A tryptophan, followed by a cysteine and a glycine, sits in a loop near the C terminus of isoform 2 of G patch domain-containing protein 11, from jawed vertebrates. This loop and the acidic stretch beyond it formed the site for a 79-residue helical minibinder. All structures and effects on binding described here were a model's informed guesses, and none was measured.

Target sequence: MSRKSGIGHEASLKRKAEEKLESYRKKIHMKNQAEEKAAEQFRMRLKNKQDEMKLEGDLRRSQRACQQLDVQKNIQVPREAWYWLRLEEETEEDEEEKEQDEDEYKSEDLSVLEKLQILTSYLREEHLYCIWCGTAYEDKEDLSSNCPGPTSADHD

Starting binder: SHHEGMSPEERMERRKRLMQRLFMARLQLAHVEMKYAMLMMMYRMQGHMSEEEMEMLMKLMRRMEHLRGQIESVLRKLQ

Predicted complex (target, then binder):
């Protein structure tokens, strides 16, 4: 009994092979697309971390300058407690309750950015000082003419 | 005016602040000039510049002009 190899059987095999190739191409495309998305997410996380660290550093520098300039003017109490840098040292990092107390409502209604903006305005108005220029100016005309502006981006 | 009422300590502190401004402005200018030189070197090697690179170049040029103005202003105050 001879088996009849028809055009229909060959065409069916050809379609199956083409479907497999298309599936492989789709799979490779999806993998490449997923790798691109993962790389983008990583770059965004890194940038966000860098931006956060920069912002926190700017705030710390502003708080340090604020305390120094206030004391020079015989201002012995900050306008708000957070205007001056905390004296707690990072060298004693084994205080577990301290870090767990950080959970307990830092209740700052203000973000790091909002604090920096408030403190920047205070330093400029009360001390004619800009942390990004690294100096105090002699009067408001000197500040407005010679400081590029009240933000980090103004100093790029 | 109030410059006659300035104590020797106040004059010295003012001069110290002005010298700090001068030093910082010169450092920032050198930094910006280096960025400008690097961007110009890339342009000379490639023969063209993207829109983003052109905007950066213009920003650096404005920044240099501003810093040079700051230096001049401080030098006048130190006279």
């Amino acid at each position: 009994m001879s088996r009849k190899s028809g055009i229909g059987h060959e065409a069916s095999l050809k379609r199956k092979a083409e479907e497999k190739l298309e599936s492989y191409r789709k799979k490779i495309h999806m993998k490449n697309q997923a790798e691109e998305k993962a790389a983008e997410q990583f770059r965004m996380r890194l940038k966000n971390k860098q931006d956060e660290m920069k912002l926190e550093g700017d705030l710390r520098r502003s708080q340090r300058a604020c305390q120094q300039l206030d004391v020079q003017k015989n201002i012995q109490v900050p306008r708000e407690a957070w205007y001056w840098l905390r004296l707690e040292e990072e060298t004693e990092e084994d205080e577990e309750e301290k870090e767990q107390d950080e959970d307990e409502y830092k209740s700052e209604d203000l973000s790091v950015l909002e604090k920096l903006q408030i403190l920047t305005s205070y330093l400029r108005e009360e001390h004619l000082y800009c942390i990004w220029c690294g100096t105090a100016y002699e009067d408001k005309e000197d500040l407005s003419s010679n400081c590029p502006g009240p933000t980090s981006a103004d100093h790029d | 005016s109030h410059h006659e009422g300035m104590s020797p300590e106040e004059r010295m502190e003012r001069r110290k602040r002005l010298m700090q401004r001068l030093f910082m402005a010169r450092l920032q200018l050198a930094h910006v000039e280096m960025k400008y030189a690097m961007l110009m070197m890339m342009y000379r090697m490639q023969g063209h510049m993207s829109e983003e690179e052109m905007e950066m170049l213009m920003k650096l040029m404005r920044r240099m002009e501003h810093l040079r103005g700051q230096i001049e202003s401080v030098l006048r105050k130190l006279q």

On the binder's first helix, Arg14 formed a salt bridge with target Glu138, and Arg21 with target Asp142. On its second, Lys59 paired with target Asp156, Lys77 with Glu138 and Asp142, and both His66 and Gln70 hydrogen-bonded to the backbone of target Asn146. Each mutant was made from the current lead, the best binder so far; residues numbered above 79 were the target's.

R17N + Q70V changed Arg17, which grazed target Thr135 and Ala136, and Gln70, which lay against Asn146. The swaps left a weaker predicted binder, with no reliable placement on the target. Valine's side chain cannot donate a hydrogen bond, a plausible cause, although either swap could have been responsible.

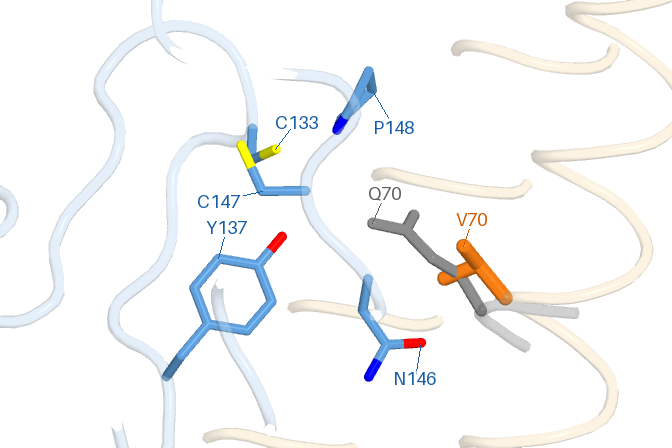
Q70V is shown near target Tyr137, Asn146 and Pro148, with the old side chain gray, the new one orange and target residues blue. Here and below, any dashes link polar atoms that lie close in one sampled model; the discussion ignores those that don't recur across predictions.

E9A + E33Q removed two first-helix charges that had no lasting contact with the target. Predicted recognition was about equal to that of the current lead. The new residues also stayed out of contact, and neither was kept.

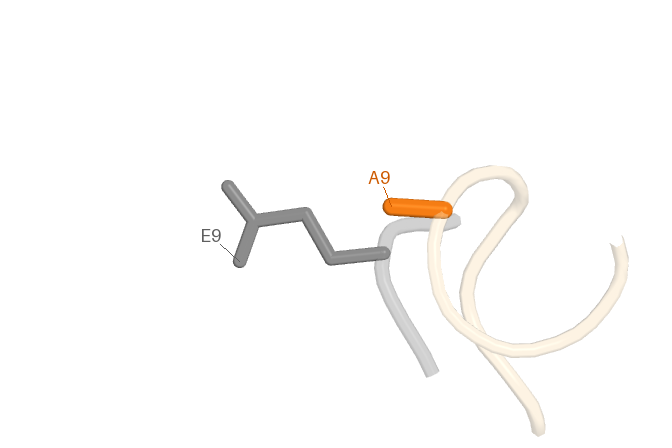
E9A is shown with no target residue close enough to draw.

R21E + R63P altered Arg21, which rested on Thr135 and Tyr137 while pairing with Asp142, and second-helix Arg63, which brushed Pro148, His155 and Asp156. The computed outcome was strongly negative for binding, and no clear complex emerged. Glutamate probably repelled Asp142, and proline may have disrupted the helix.

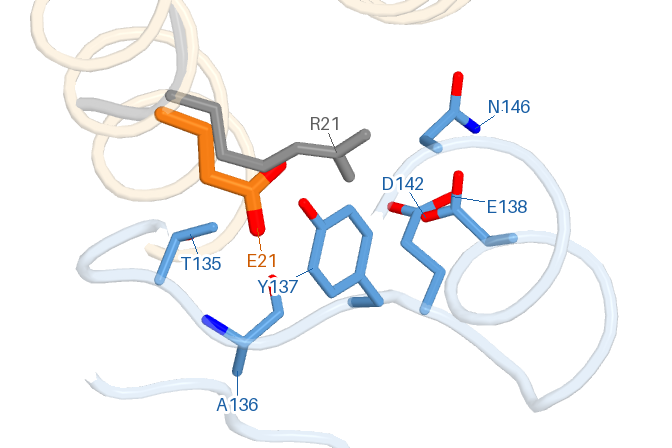
R21E is overlaid on the earlier pose, beside target Thr135, Tyr137 and Asp142.

M24I + K77E replaced first-helix Met24, in light contact with Cys133, and Lys77, the partner of Glu138 and Asp142. The pair left a far weaker predicted binder of uncertain position. Placing a negative charge opposite acidic residues was a likely, though not isolated, cause.

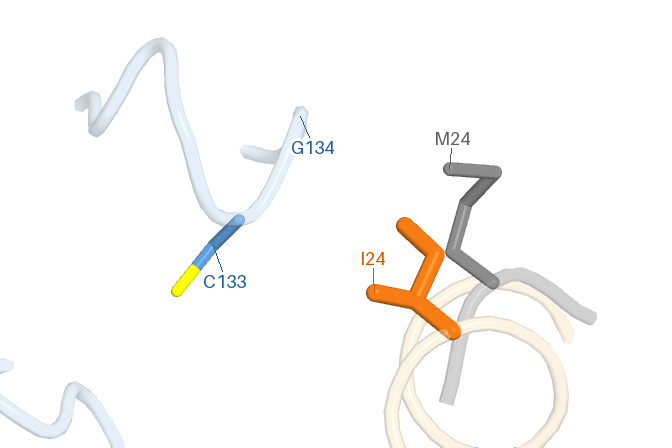
M24I is shown beside target Cys133 and Gly134.

R17Q + R21F removed both arginines near Thr135, including the one paired with Asp142. Predicted recognition was far poorer than in the current lead, and no arrangement could be trusted. Phenylalanine offered packing surface but no charge, so the missing salt bridge may have mattered.

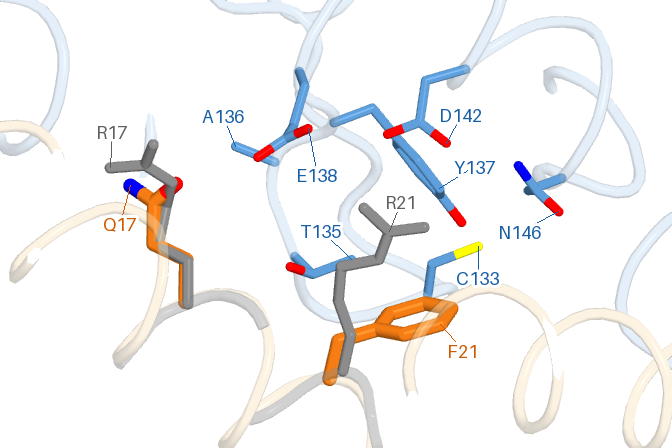
R17Q + R21F is overlaid on the earlier pose, near target Thr135, Ala136, Tyr137 and Asp142.

Q20H + Q70E changed first-helix Gln20, which had no steady partner, and Gln70, hydrogen-bonded to Asn146. The computed outcome was positive for binding, and this mutant became the current lead. His20 hydrogen-bonded to the Gly134 backbone and leaned on Thr135, while Glu70 stayed against Asn146 without the backbone bond. The new hold on the loop may have outweighed that loss, but the swaps were not tested separately.

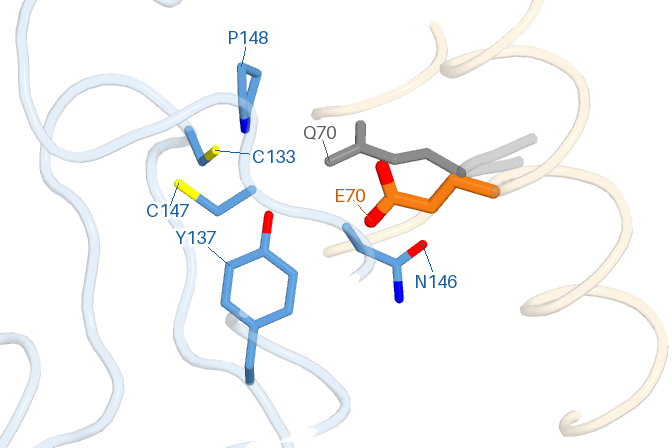
Q70E is shown near target Tyr137, Asn146 and Pro148.

S1L + M24Q altered the binder's unengaged N-terminal serine and Met24, which skimmed Cys133 and Gly134. The swaps left a binder expected to be weaker. Leu1 found no partner and Gln24 still grazed Cys133, so the contacts offered little explanation.

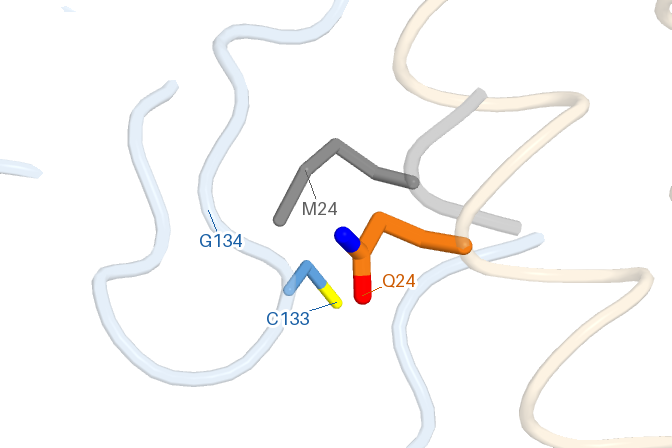
M24Q is shown beside target Cys133 and Gly134.

E70L alone replaced the glutamate resting on Asn146. Predicted recognition fell far below that of the current lead, and the binder could not be placed with confidence. This position apparently suited a long polar side chain better than a branched hydrocarbon.

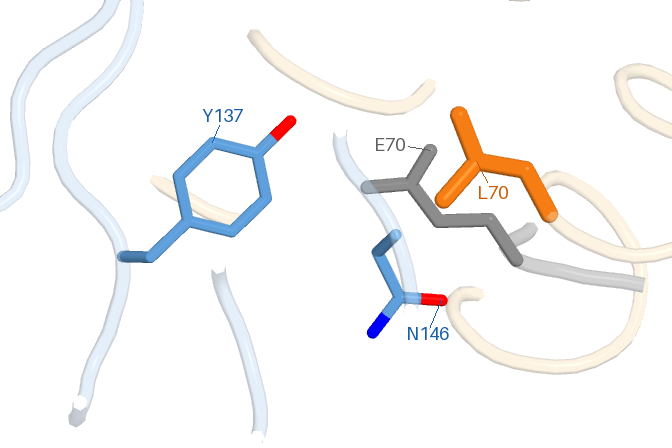
E70L is shown beside target Tyr137 and Asn146.

R21Y + K77R changed Arg21, still paired with Asp142, and Lys77, now paired with Glu138. Against the current lead, the computed effect on binding was strongly negative, with no dependable complex. Every mutant lacking Arg21 had fared badly, suggesting a need for its charge, although each carried a second swap.

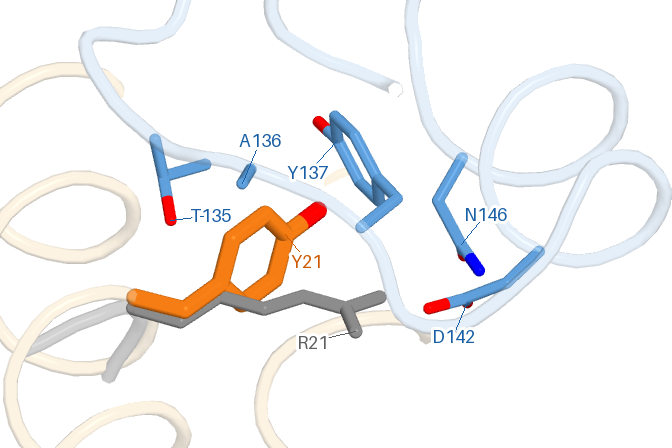
R21Y is overlaid on the earlier pose, beside target Thr135, Tyr137 and Asp142.

R63L replaced an arginine that now lay against Pro148 and His155 and hydrogen-bonded to the latter's backbone. It left a binder predicted to be about equally good and was not kept. Leu63 retained the Pro148 contact, binder His66 also met Pro148, and Glu70 gained a hydrogen bond to Asn146 while nearing the like-charged Asp142. Gains and losses presumably cancelled.

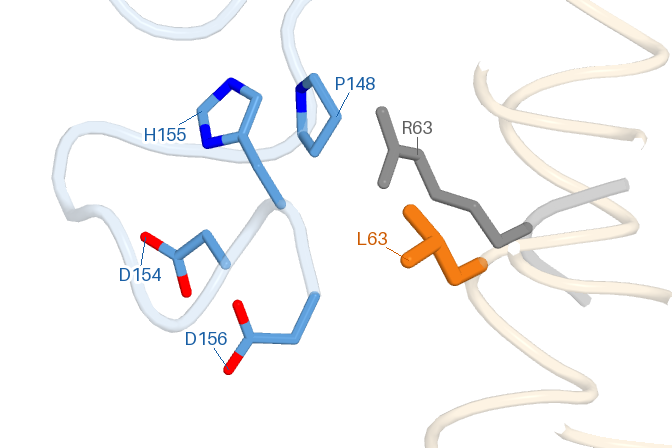
R63L is shown near target Pro148, His155 and Asp156.

Q28N + E70T shortened first-helix Gln28, which lacked a stable contact, and Glu70 beside Asn146. Modelled recognition was much poorer than in the current lead, and the complex was ill defined. Threonine, though polar, may have been too short for position 70; the share due to Asn28 was unknown.

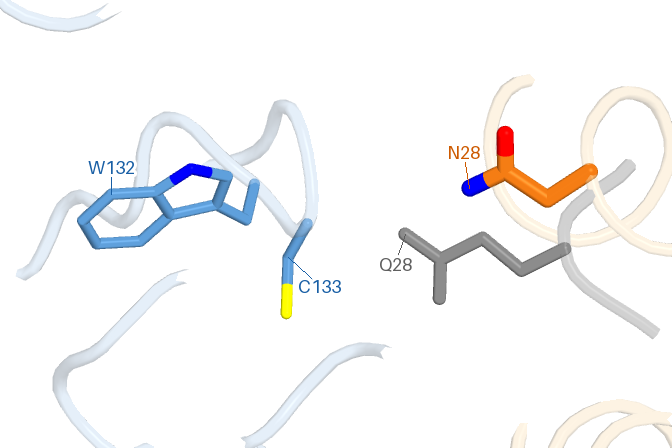
Q28N is shown beside target Trp132 and Cys133.

H66R + E70L changed two second-helix residues that pressed against Asn146. The computed result was strongly negative for binding, with no convincing placement. E70L had done comparable harm alone, so little could be learned about Arg66.

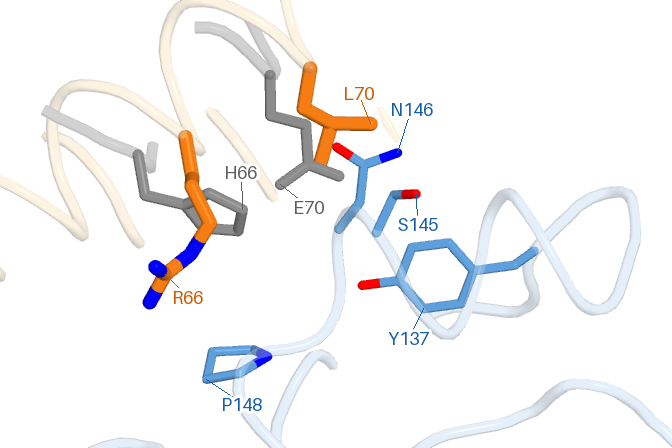
H66R + E70L is shown near target Ser145, Asn146 and Pro148.

Q28L + K35L put leucines in the first helix in place of the unengaged Gln28 and of Lys35, which just reached Asp156. This left a weaker predicted binder. Neither leucine held a contact, and elsewhere the His20 bond to Gly134, the Arg63 packing against His155 and the Lys77 salt bridge disappeared, although Lys77 now rested on Glu138. The binder may have shifted on its site.

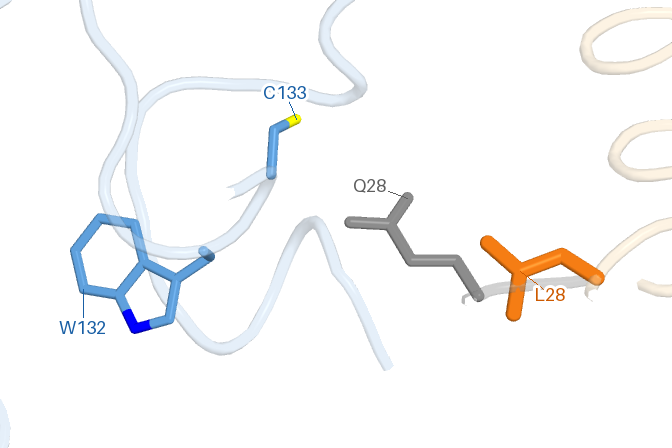
Q28L is shown beside target Trp132 and Cys133.

Q28H changed only that same partnerless glutamine. Predicted recognition improved, and the mutant became the current lead. His28 lay against Cys133 and hydrogen-bonded to the backbones of Trp132 and Cys133. Its ring probably suited the loop by combining a flat packing surface with polar nitrogens.

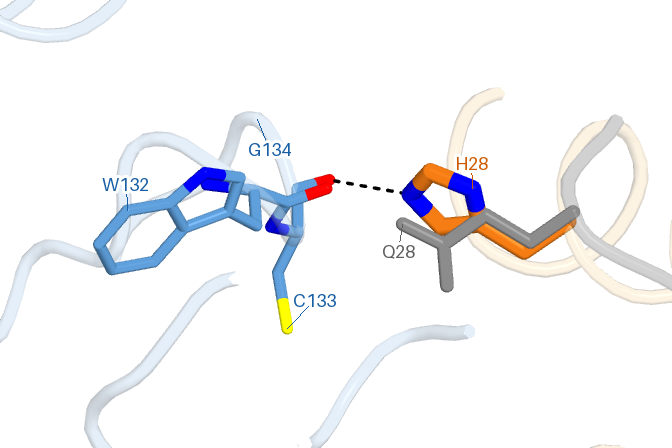
Q28H is shown beside target Trp132, Cys133 and Gly134.

E33Q, now on its own, neutralized a glutamate with no steady target contact. The computed outcome was essentially flat for binding, and the swap was dropped. Gln33 likewise remained outside the interface.

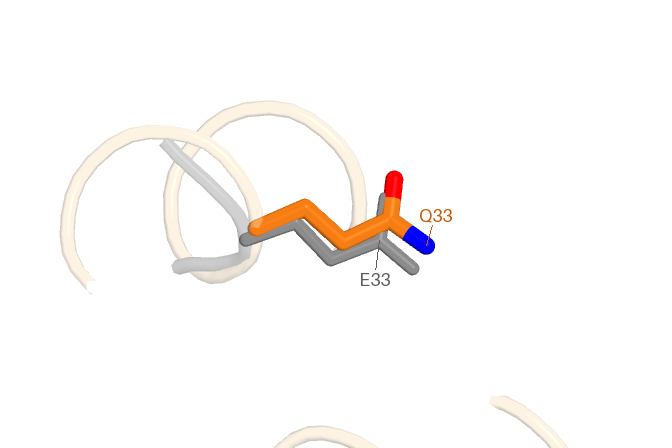
E33Q is shown with no target residue close enough to draw.

L27M + E70Q altered first-helix Leu27, which had no regular partner, and returned Glu70, against Asn146, to glutamine. The swaps left a stronger predicted binder, which became the current lead. Met27 made no steady contact, and Gln70 lay against Asn146 without regaining its backbone bond. The contacts did not explain the gain, though removing a negative charge near Asp142 might have contributed.

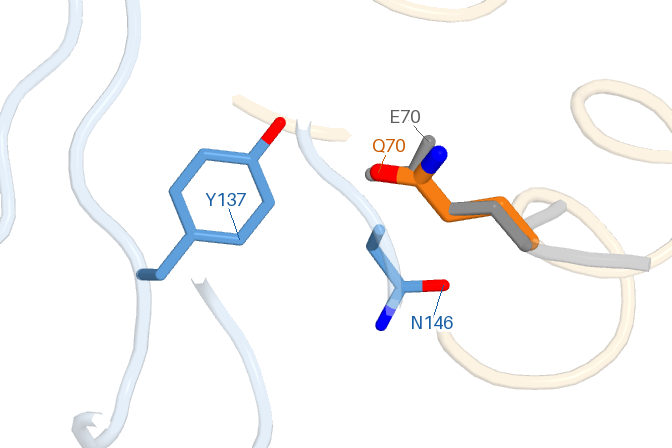
E70Q is shown beside target Tyr137 and Asn146.

A37M enlarged a first-helix alanine that did not engage the target. Predicted recognition roughly matched that of the current lead. Met37 made no lasting contact either, presumably the reason for the indifference, and it was not retained.

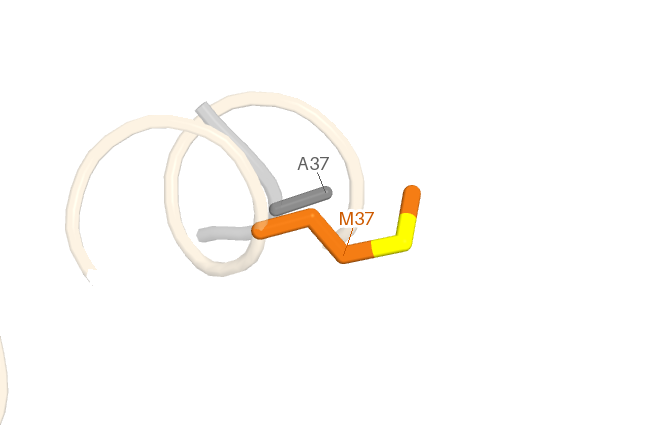
A37M is shown with no target residue close enough to draw.

The best design overall was thus Q20H + L27M + Q28H, with the original glutamine back at position 70. It was predicted to bind far better than the starting binder, through a confidently modelled interface.

Final binder: SHHEGMSPEERMERRKRLMHRLFMARMHLAHVEMKYAMLMMMYRMQGHMSEEEMEMLMKLMRRMEHLRGQIESVLRKLQ

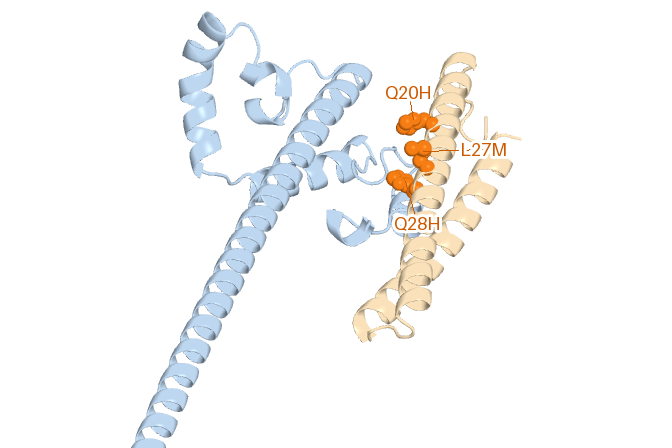
The final complex is shown with the target pale blue, the binder pale orange and the side chains that differ from the start as orange spheres.

For this target, the predictions favored positive side chains facing the acidic residues: binder Arg14 and Lys77 at Glu138, and Arg21 at Delta-carboxylate-free distance from bulk replacements, paired with Asp142 and lying over Thr135 and Tyr137. They also favored hydrogen bonds to the target's backbone. Binder histidines at positions 20 and 28 held Gly134 and Cys133, with Met24 between them against Gly134, while Lys59, Arg63 and His66 bonded to Asp156, His155 and Ser145, respectively. Position 70 did best with a long polar side chain, glutamine or glutamate, against Asn146. Position 63 tolerated leucine, and the swaps at 9, 33 and 37 mattered little.

The clearest swap to avoid, by prediction, was leucine at position 70. Paired swaps argued less directly against valine or threonine there, losing Arg21 or Met24, reversing the charge of Lys77, using asparagine or leucine at 28, and putting proline within the second helix.